# Working through a nanobody interface with a Deinococcus DUF4258 protein

The starting design was a 119-residue nanobody (VHH), modelled against a DUF4258 domain-containing protein from Deinococcus, with all three CDRs touching the target. Every structure and binding effect described here was computed, not measured.

Target sequence: MNAAFDFTTEAVLDWEIEQIHRALDQGQLLFSRHALNELFNDALTEDEALDAISFYDHVSKDFPNNEQGRAAGINFEQTVERGTLRVKVGWRGNYLVITSMIL

Starting nanobody: QVQLVESGGGLVQPGGSLRLSCAASGSSSRAIYMGWYRQAPGEQRESVASMNLYGRAKYADSVKGRFTISRDNAKNTVALQMNSLKPEDTAVYYCHAKYIYGGESQDYWGQGTQVTVSS

Co-folded model of the target and the binder:
């Protein structure tokens, strides 16, 4: 069974956040190619993305939506001077990956 | 509710060091991050350093390499080691803690401790 988040609830659960933070702390949180392109397009650094995951002021859960091409994930939002940075983390196989970033 | 108590401020000569300490009490939850802000007279409060539960730290550019934040999650405390102090570091330093309840953040602040760097 692939690793996944709990889709029986819209609430972001503590263990879901802890898995992501543990991966971040161990240097095991990867960036998808899409997320790297978004960094370049918005003139963001990788550290700014990791800061949003670490110093967020809001979290939310995305359920999968195949009609919109939206993958499941946890969004971390941080208010910064340039606006609100929203960083999404999802499972890709057995790896946690930053899958999108929106400013 | 959550209370933050700072200590360790004072008067020091340029090039000196101070260590600030802050303890959080009044919640069974741990802060998702804790840190320090400062405010000089006539200026806006600015972030100095923050640390999340897992030890990732963020620093203002003006203090990188001179200040070190540390955190003891078991005691719910955060400390700021300030080395190579400059007159420009003179400010009231505020302890800050952020908690998340039901996906929404709440910020808590200490009363502040004065740091004065002067000859």
């Amino acid at each position: 069974m692939n690793a996944a988040f709990d889709f029986t609830t819209e609430a972001v659960l503590d263990w879901e956040i802890e898995q992501i933070h543990r991966a971040l702390d161990q240097g095991q949180l990867l960036f998808s190619r899409h997320a790297l392109n978004e960094l370049f397009n918005d003139a963001l650094t990788e550290d700014e993305a990791l800061d949003a995951i670490s110093f967020y002021d809001h979290v939310s859960k995305d359920f999968p939506n195949n009609e919109q091409g939206r993958a499941a994930g946890i969004n971390f939002e941080q208010t910064v001077e340039r606006g609100t940075l929203r960083v999404k983390v999802g499972w890709r196989g057995n790896y946690l990956v930053i899958t999108s970033m929106i400013l | 509710q959550v209370q933050l108590v700072e200590s360790g401020g004072g008067l020091v000569q340029p090039g000196g060091s101070l260590r600030l300490s802050c303890a959080a009490s009044g919640s069974s939850s741990r802060a998702i991050y804790m840190g320090w802000y400062r405010q000089a007279p006539g200026e806006q409060r600015e972030s100095v350093a923050s640390m999340n539960l897992y030890g990732r730290a963020k620093y203002a550019d003006s203090v990188k390499g001179r200040f070190t934040i540390s955190r003891d999650n078991a005691k719910n405390t955060v400390a700021l080691q300030m080395n190579s102090l400059k007159p420009e570091d003179t400010a009231v330093y505020y302890c800050h803690a952020k908690y998340i309840y039901g996906g929404e953040s709440q910020d808590y602040w200490g009363q502040g401790t004065q740091v004065t760097v002067s000859s």

Numbering runs sequentially along each chain, not by an antibody scheme. The binder's Tyr33, Ser50 and Lys58 surrounded target loop residue Phe55, while its Ile32 and Ile100 rested on neighboring Tyr56. CDR2 faced the target's helices, where binder Arg56 formed salt bridges with Asp47 and Asp51. CDR3 reached a target strand at Asp57.

Each mutant was built on, and compared with, the current lead, meaning the best design so far. Replacements always refer to the binder.

## CDR2 and the target's helices

Tyr33Lys + Asn52Tyr + Tyr54Leu was set against the starting design, and its predicted binding was inferior. Tyr33 had lain against target Phe55, Asn52 had hydrogen-bonded to target Ser54, and Tyr54 had covered target His21 and Asp25. The mutant could not be placed reliably, leaving no new contacts to inspect and no single replacement to blame.

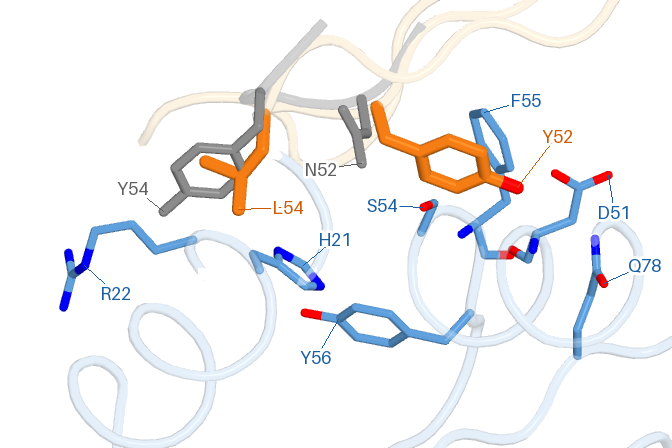
Asn52Tyr and Tyr54Leu overlaid on the earlier pose near target His21, Ser54 and Phe55, with old side chains gray, new ones orange and target residues blue. Dashes in these pictures mark polar contacts in a single prediction; some don't hold up in repeat predictions, and the text doesn't count them.

Ser50Asn + Arg56Asn + Lys98Leu on the target: probable impairment, with no dependable binding orientation. Ser50 had touched target Phe55, and CDR3's Lys98 had only grazed target Tyr56 and Asp57. One plausible cost was at position 56, where short, neutral asparagine could not reproduce arginine's salt bridges.

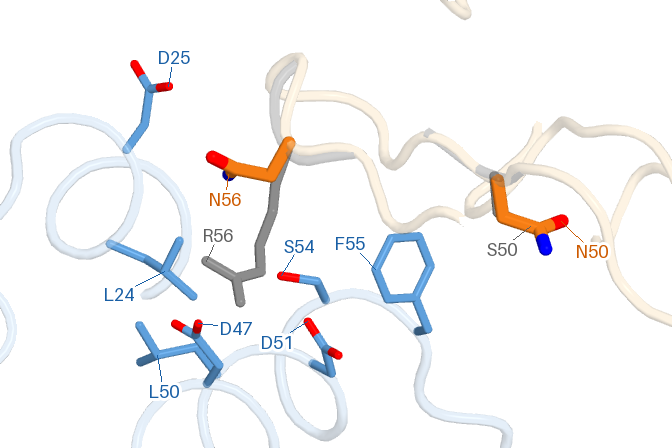
Arg56Asn and Ser50Asn overlaid on the earlier pose near target Asp47, Asp51 and Phe55.

The model suggested that Arg56Tyr + Lys58Met + Glu104Trp left affinity lower than before. It removed the positive charges facing the target's aspartates and lying beside its Phe55, and added bulk where Glu104 had brushed target His58. The pose was too uncertain to show which mattered.

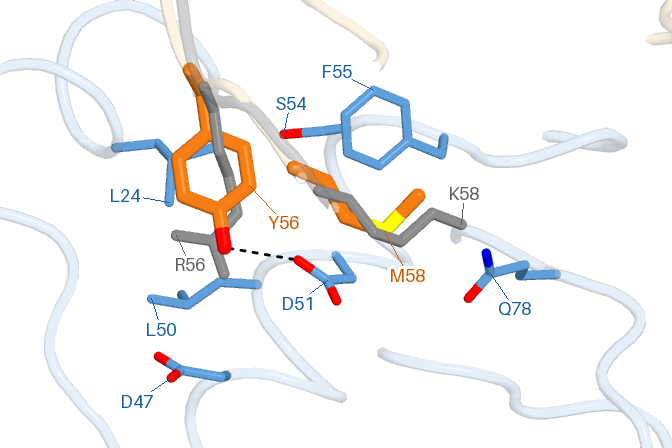
Arg56Tyr and Lys58Met near target Asp47, Asp51 and Phe55.

Tyr54Leu + Arg56Glu + Gly103Ile was predicted to make the binder less potent, again without a trustworthy pose. Glutamate would be expected to repel the target aspartates that arginine had paired with. However, the ring on target His21 was also gone, as was the flexible glycine near target His58 and Val59.

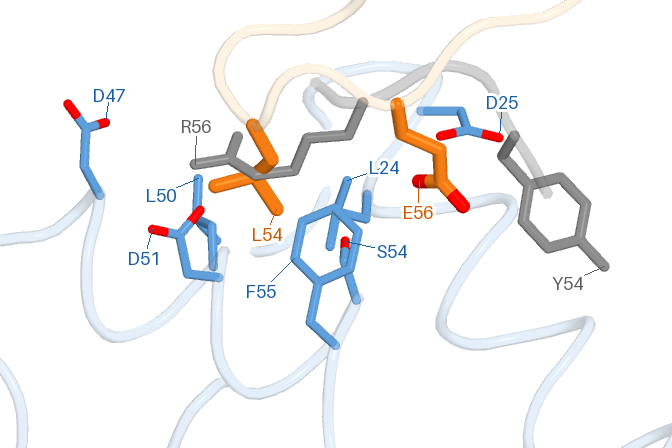
Arg56Glu and Tyr54Leu near target Asp25, Asp47 and Asp51.

Taken on its own, Asn52Val appeared to disfavor binding in the model, and the complex became uncertain. Asparagine had both touched and hydrogen-bonded to target Ser54. Valine is nonpolar and branches close to the backbone, so either its chemistry or its shape may have been unsuitable. The starting design remained the current lead.

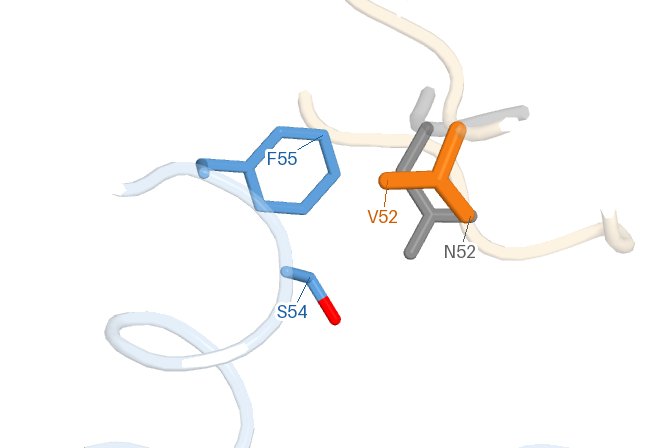
Asn52Val beside target Ser54 and Phe55.

## Target Tyr56 and the adjoining strand

Ile32Leu was set against the current lead, and its computed binding was superior. Both isomers rested on target Tyr56. Elsewhere, binder Arg56 gained contact with target Phe55 but lost a hydrogen bond to the Asp47 backbone. Binder Asn52 also lost its hydrogen bond to target Ser54, and binder Tyr54 left target Asp25. These shifts did not clearly explain the gain, but Leu32 was carried forward.

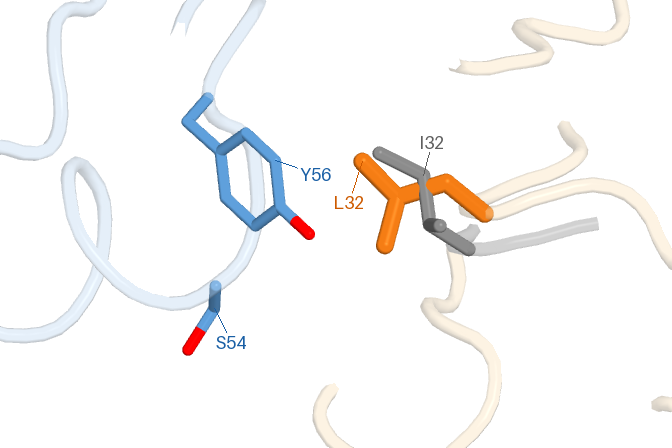
Ile32Leu beside target Ser54 and Tyr56.

Gly103Ser on the target: probable improvement, and it joined the current lead. In the lead's model, this CDR3 glycine had hydrogen-bonded through its backbone to target His58 and Val59. Serine kept only the His58 bond, so added contacts were not the explanation. It may instead have steadied the loop, since serine allows fewer backbone conformations than glycine.

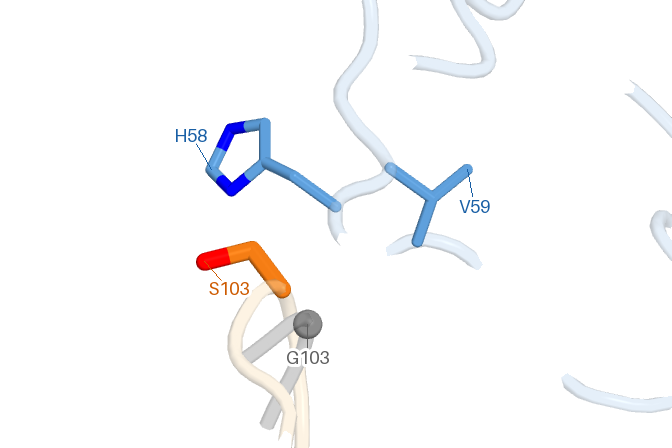
Gly103Ser beside target His58 and Val59.

## CDR2 around target Ser54 and Asp51

The model suggested that Ser50Trp + Asn52Ile + Ser103Gln left affinity far lower than before, with no convincing placement. Ser50 and Asn52 had both touched target Phe55, with Asn52 now bonded to the target's Ser54 backbone. Tryptophan may have crowded that spot, and isoleucine shares valine's greasy, branched character. Glutamine's effect beside target His58 could not be separated out.

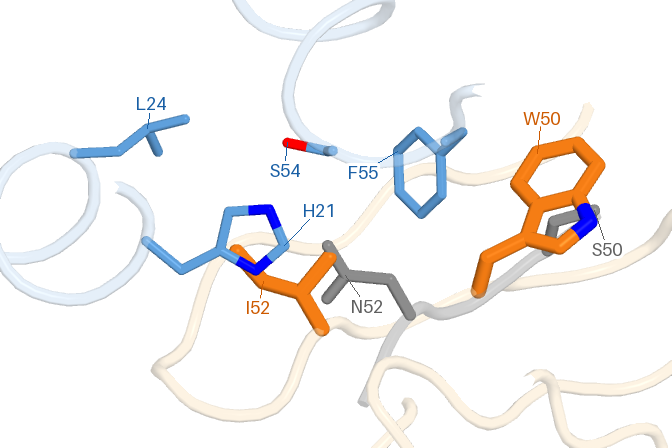
Asn52Ile and Ser50Trp near target Ser54 and Phe55.

Arg56Tyr, this time alone, was predicted to render the binder far less potent. Tyrosine kept contact with target Leu50, Ser54 and Phe55, reached Leu24 and hydrogen-bonded to Asp51, but the salt bridges to Asp47 and Asp51 were gone. Binder Asn52 also lost its bond to the Ser54 backbone and its Phe55 contact, and binder Ile100 left target Asp57. The likely lesson was that extra surface contact could not replace a positive charge at an acidic patch.

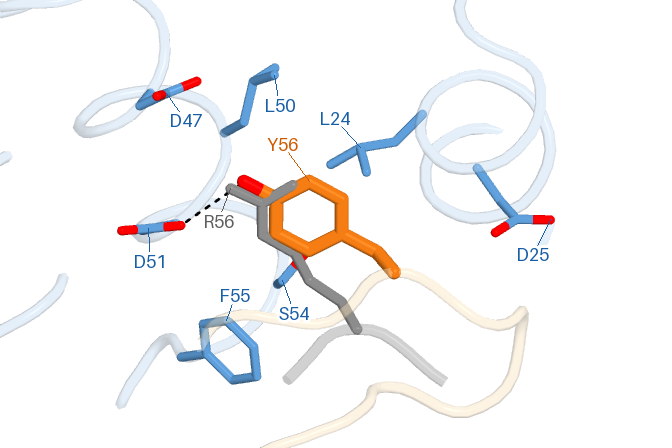
Arg56Tyr among target Leu24, Asp47, Leu50 and Asp51.

## The target's aromatic loop and its flanks

Taken together, Leu32Ile + Tyr33Ala + Ile100Leu appeared to favor binding strongly in the model, and became the current lead. The restored Ile32 still met target Tyr56, and Ala33 still touched target Phe55 without a ring. CDR3's Leu100 kept target Tyr56 and exchanged Asp57 for Val59, a better match for a hydrophobic side chain.

Meanwhile, binder Lys98 turned its contact with target Asp57 into a salt bridge, Ser105 gained a backbone-to-backbone hydrogen bond with the same residue, and Glu104 settled against target His58. Binder Arg56 left target Phe55. A better-seated CDR3 was a reasonable explanation, though no single replacement could take the credit.

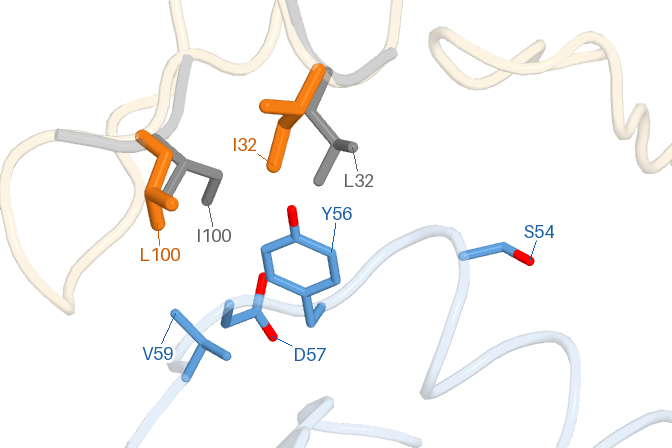
Ile100Leu and Leu32Ile near target Tyr56, Asp57 and Val59.

Tyr54Arg + Leu100Thr + Gly102Ile was set against that lead, and its predicted binding was far inferior, with no reliable pose. Tyr54 had by then been lying across target Ile17, Glu18 and His21, while Gly102 only skimmed target Val59. Losing that ring, or putting polar threonine against target Tyr56 and Val59, could each have hurt.

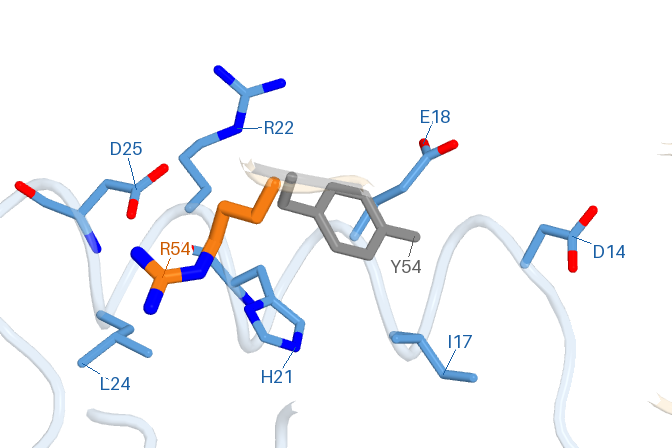
Tyr54Arg overlaid on the earlier pose near target Ile17, Glu18 and His21.

Arg56Phe + Ser103Gly + Glu104His on the target: probable severe impairment, and the model could not settle on a complex. Phenylalanine offered the target's aspartates no charge, and glycine undid an earlier favorable replacement. Histidine displaced a glutamate that had hydrogen-bonded to target His58. All three were plausible contributors.

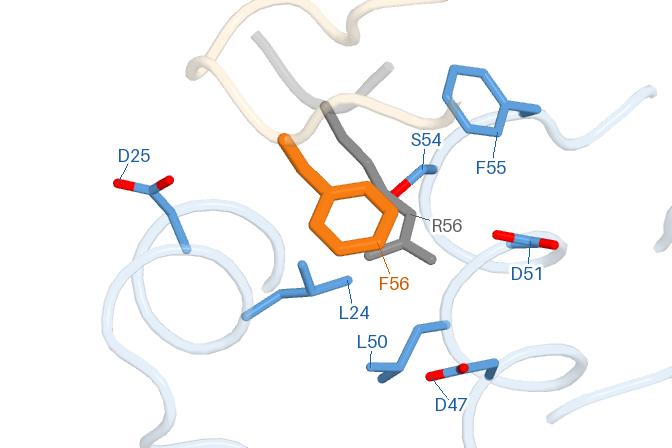
Arg56Phe near target Asp47, Leu50 and Asp51.

The model suggested that Ser29Leu + Glu104Asp + Ser105Ala left affinity higher than before, and all three were carried forward. CDR1 position 29 had no lasting target contact either way. The shorter Asp104 still hydrogen-bonded to target His58, though it no longer lay against it. Ala105 kept its contact and backbone pairing with target Asp57 while losing serine's additional hydrogen bond. Binder Asp107 also came near Asp57, an unfavorable meeting of like charges, so the contacts did not account for the gain.

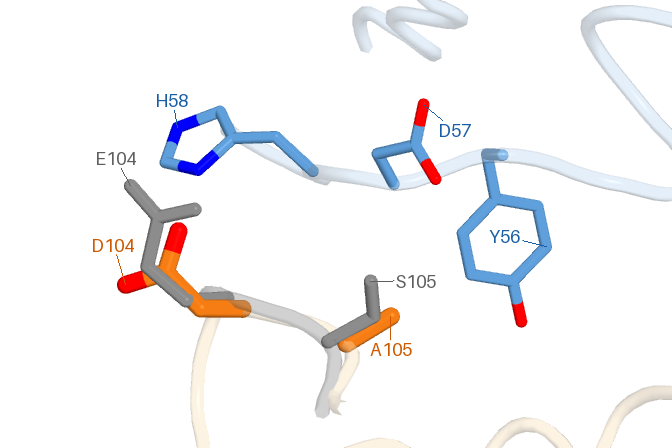
Ser105Ala and Glu104Asp beside target Asp57 and His58.

## The base of CDR2 and its neighbors

Met51Leu was predicted to leave the binder about as potent as the current lead, and was not kept. Both hydrophobic side chains were only in marginal contact with target Phe55. Binder Asn52 regained a hydrogen bond to the target's Ser54 backbone, with no evident benefit.

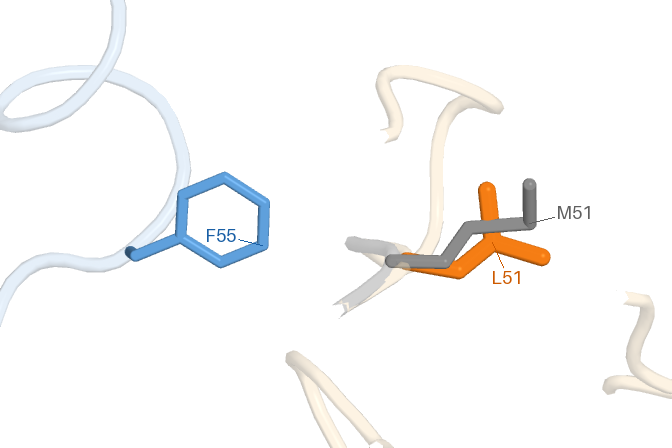
Met51Leu near target Phe55.

Taken on its own, Ser50Ala appeared binding-neutral in the model, so serine stayed. Alanine touched target Phe55 as serine had, suggesting that the hydroxyl was dispensable. Binder Asp107 was no longer close to target Asp57, but that brought no net gain.

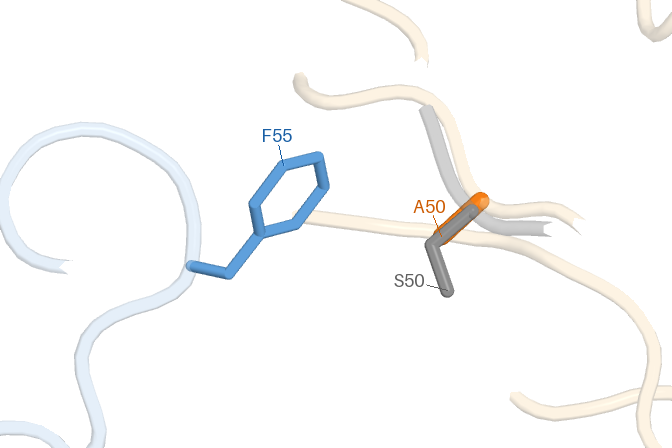
Ser50Ala beside target Phe55.

Arg56Met + Leu100Val + Ser103Arg was set against the current lead, and its computed binding was far inferior, without a credible pose. Methionine kept a long side chain but lacked the charge for target Asp47 and Asp51. Valine had less reach toward target Tyr56 and Val59, and arginine added bulk where Ser103 had bonded to the target's strand. Their separate effects remained unknown.

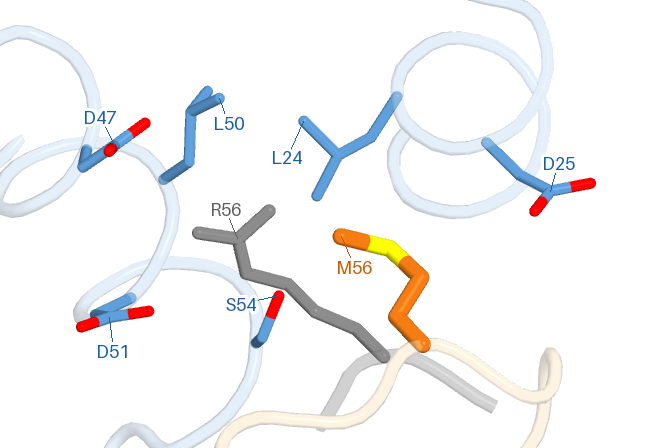
Arg56Met near target Asp47, Leu50 and Asp51.

## What this target wants from a binder

The best design overall carried Ser29Leu + Tyr33Ala + Ile100Leu + Gly103Ser + Glu104Asp + Ser105Ala, with position 32 back at isoleucine. It was predicted to bind far better than the start, through a confidently modelled interface.

Final nanobody: QVQLVESGGGLVQPGGSLRLSCAASGSSLRAIAMGWYRQAPGEQRESVASMNLYGRAKYADSVKGRFTISRDNAKNTVALQMNSLKPEDTAVYYCHAKYLYGSDAQDYWGQGTQVTVSS

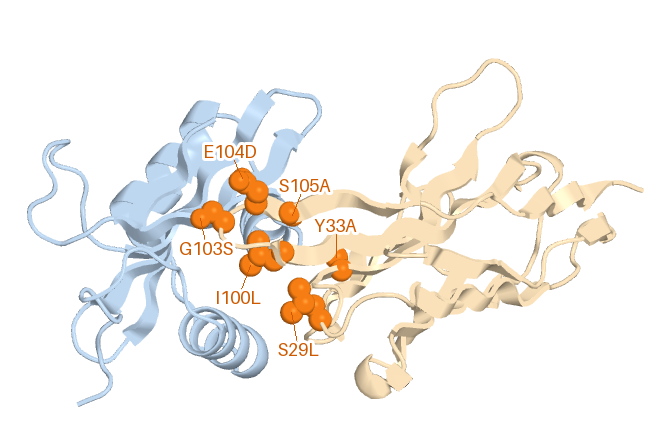
The final complex, with the target pale blue, the binder pale orange and side chains that differ from the start as orange spheres.

On the helical side, the predictions favored binder Arg56 opposite target Asp47 and Asp51. Every mutant lacking it fared worse, although only tyrosine was tested alone. They also favored keeping Asn52 beside target Ser54, even though its hydrogen bond came and went. Binder Tyr54 covered target Ile17, Glu18 and His21, but was only ever replaced in combinations.

At the aromatic loop, the favored designs met target Phe55 with small residues, Ala33 and either serine or alanine at 50, alongside Lys58. Target Tyr56 was covered by aliphatic side chains: isoleucine or leucine at binder position 32, and Leu100, which also reached target Val59.

Along the strand, the predictions favored a CDR3 with Lys98 pairing with target Asp57, an acidic residue at 104 for target His58, and small residues at 103 and 105 whose backbones bonded to target Val59 and Asp57.

The clearest things to avoid were losing the positive charge at binder position 56 and putting a branched hydrophobic residue at 52. Larger side chains at 50 or 103, and threonine or valine at 100, were also suspect, but only on the evidence of combined replacements.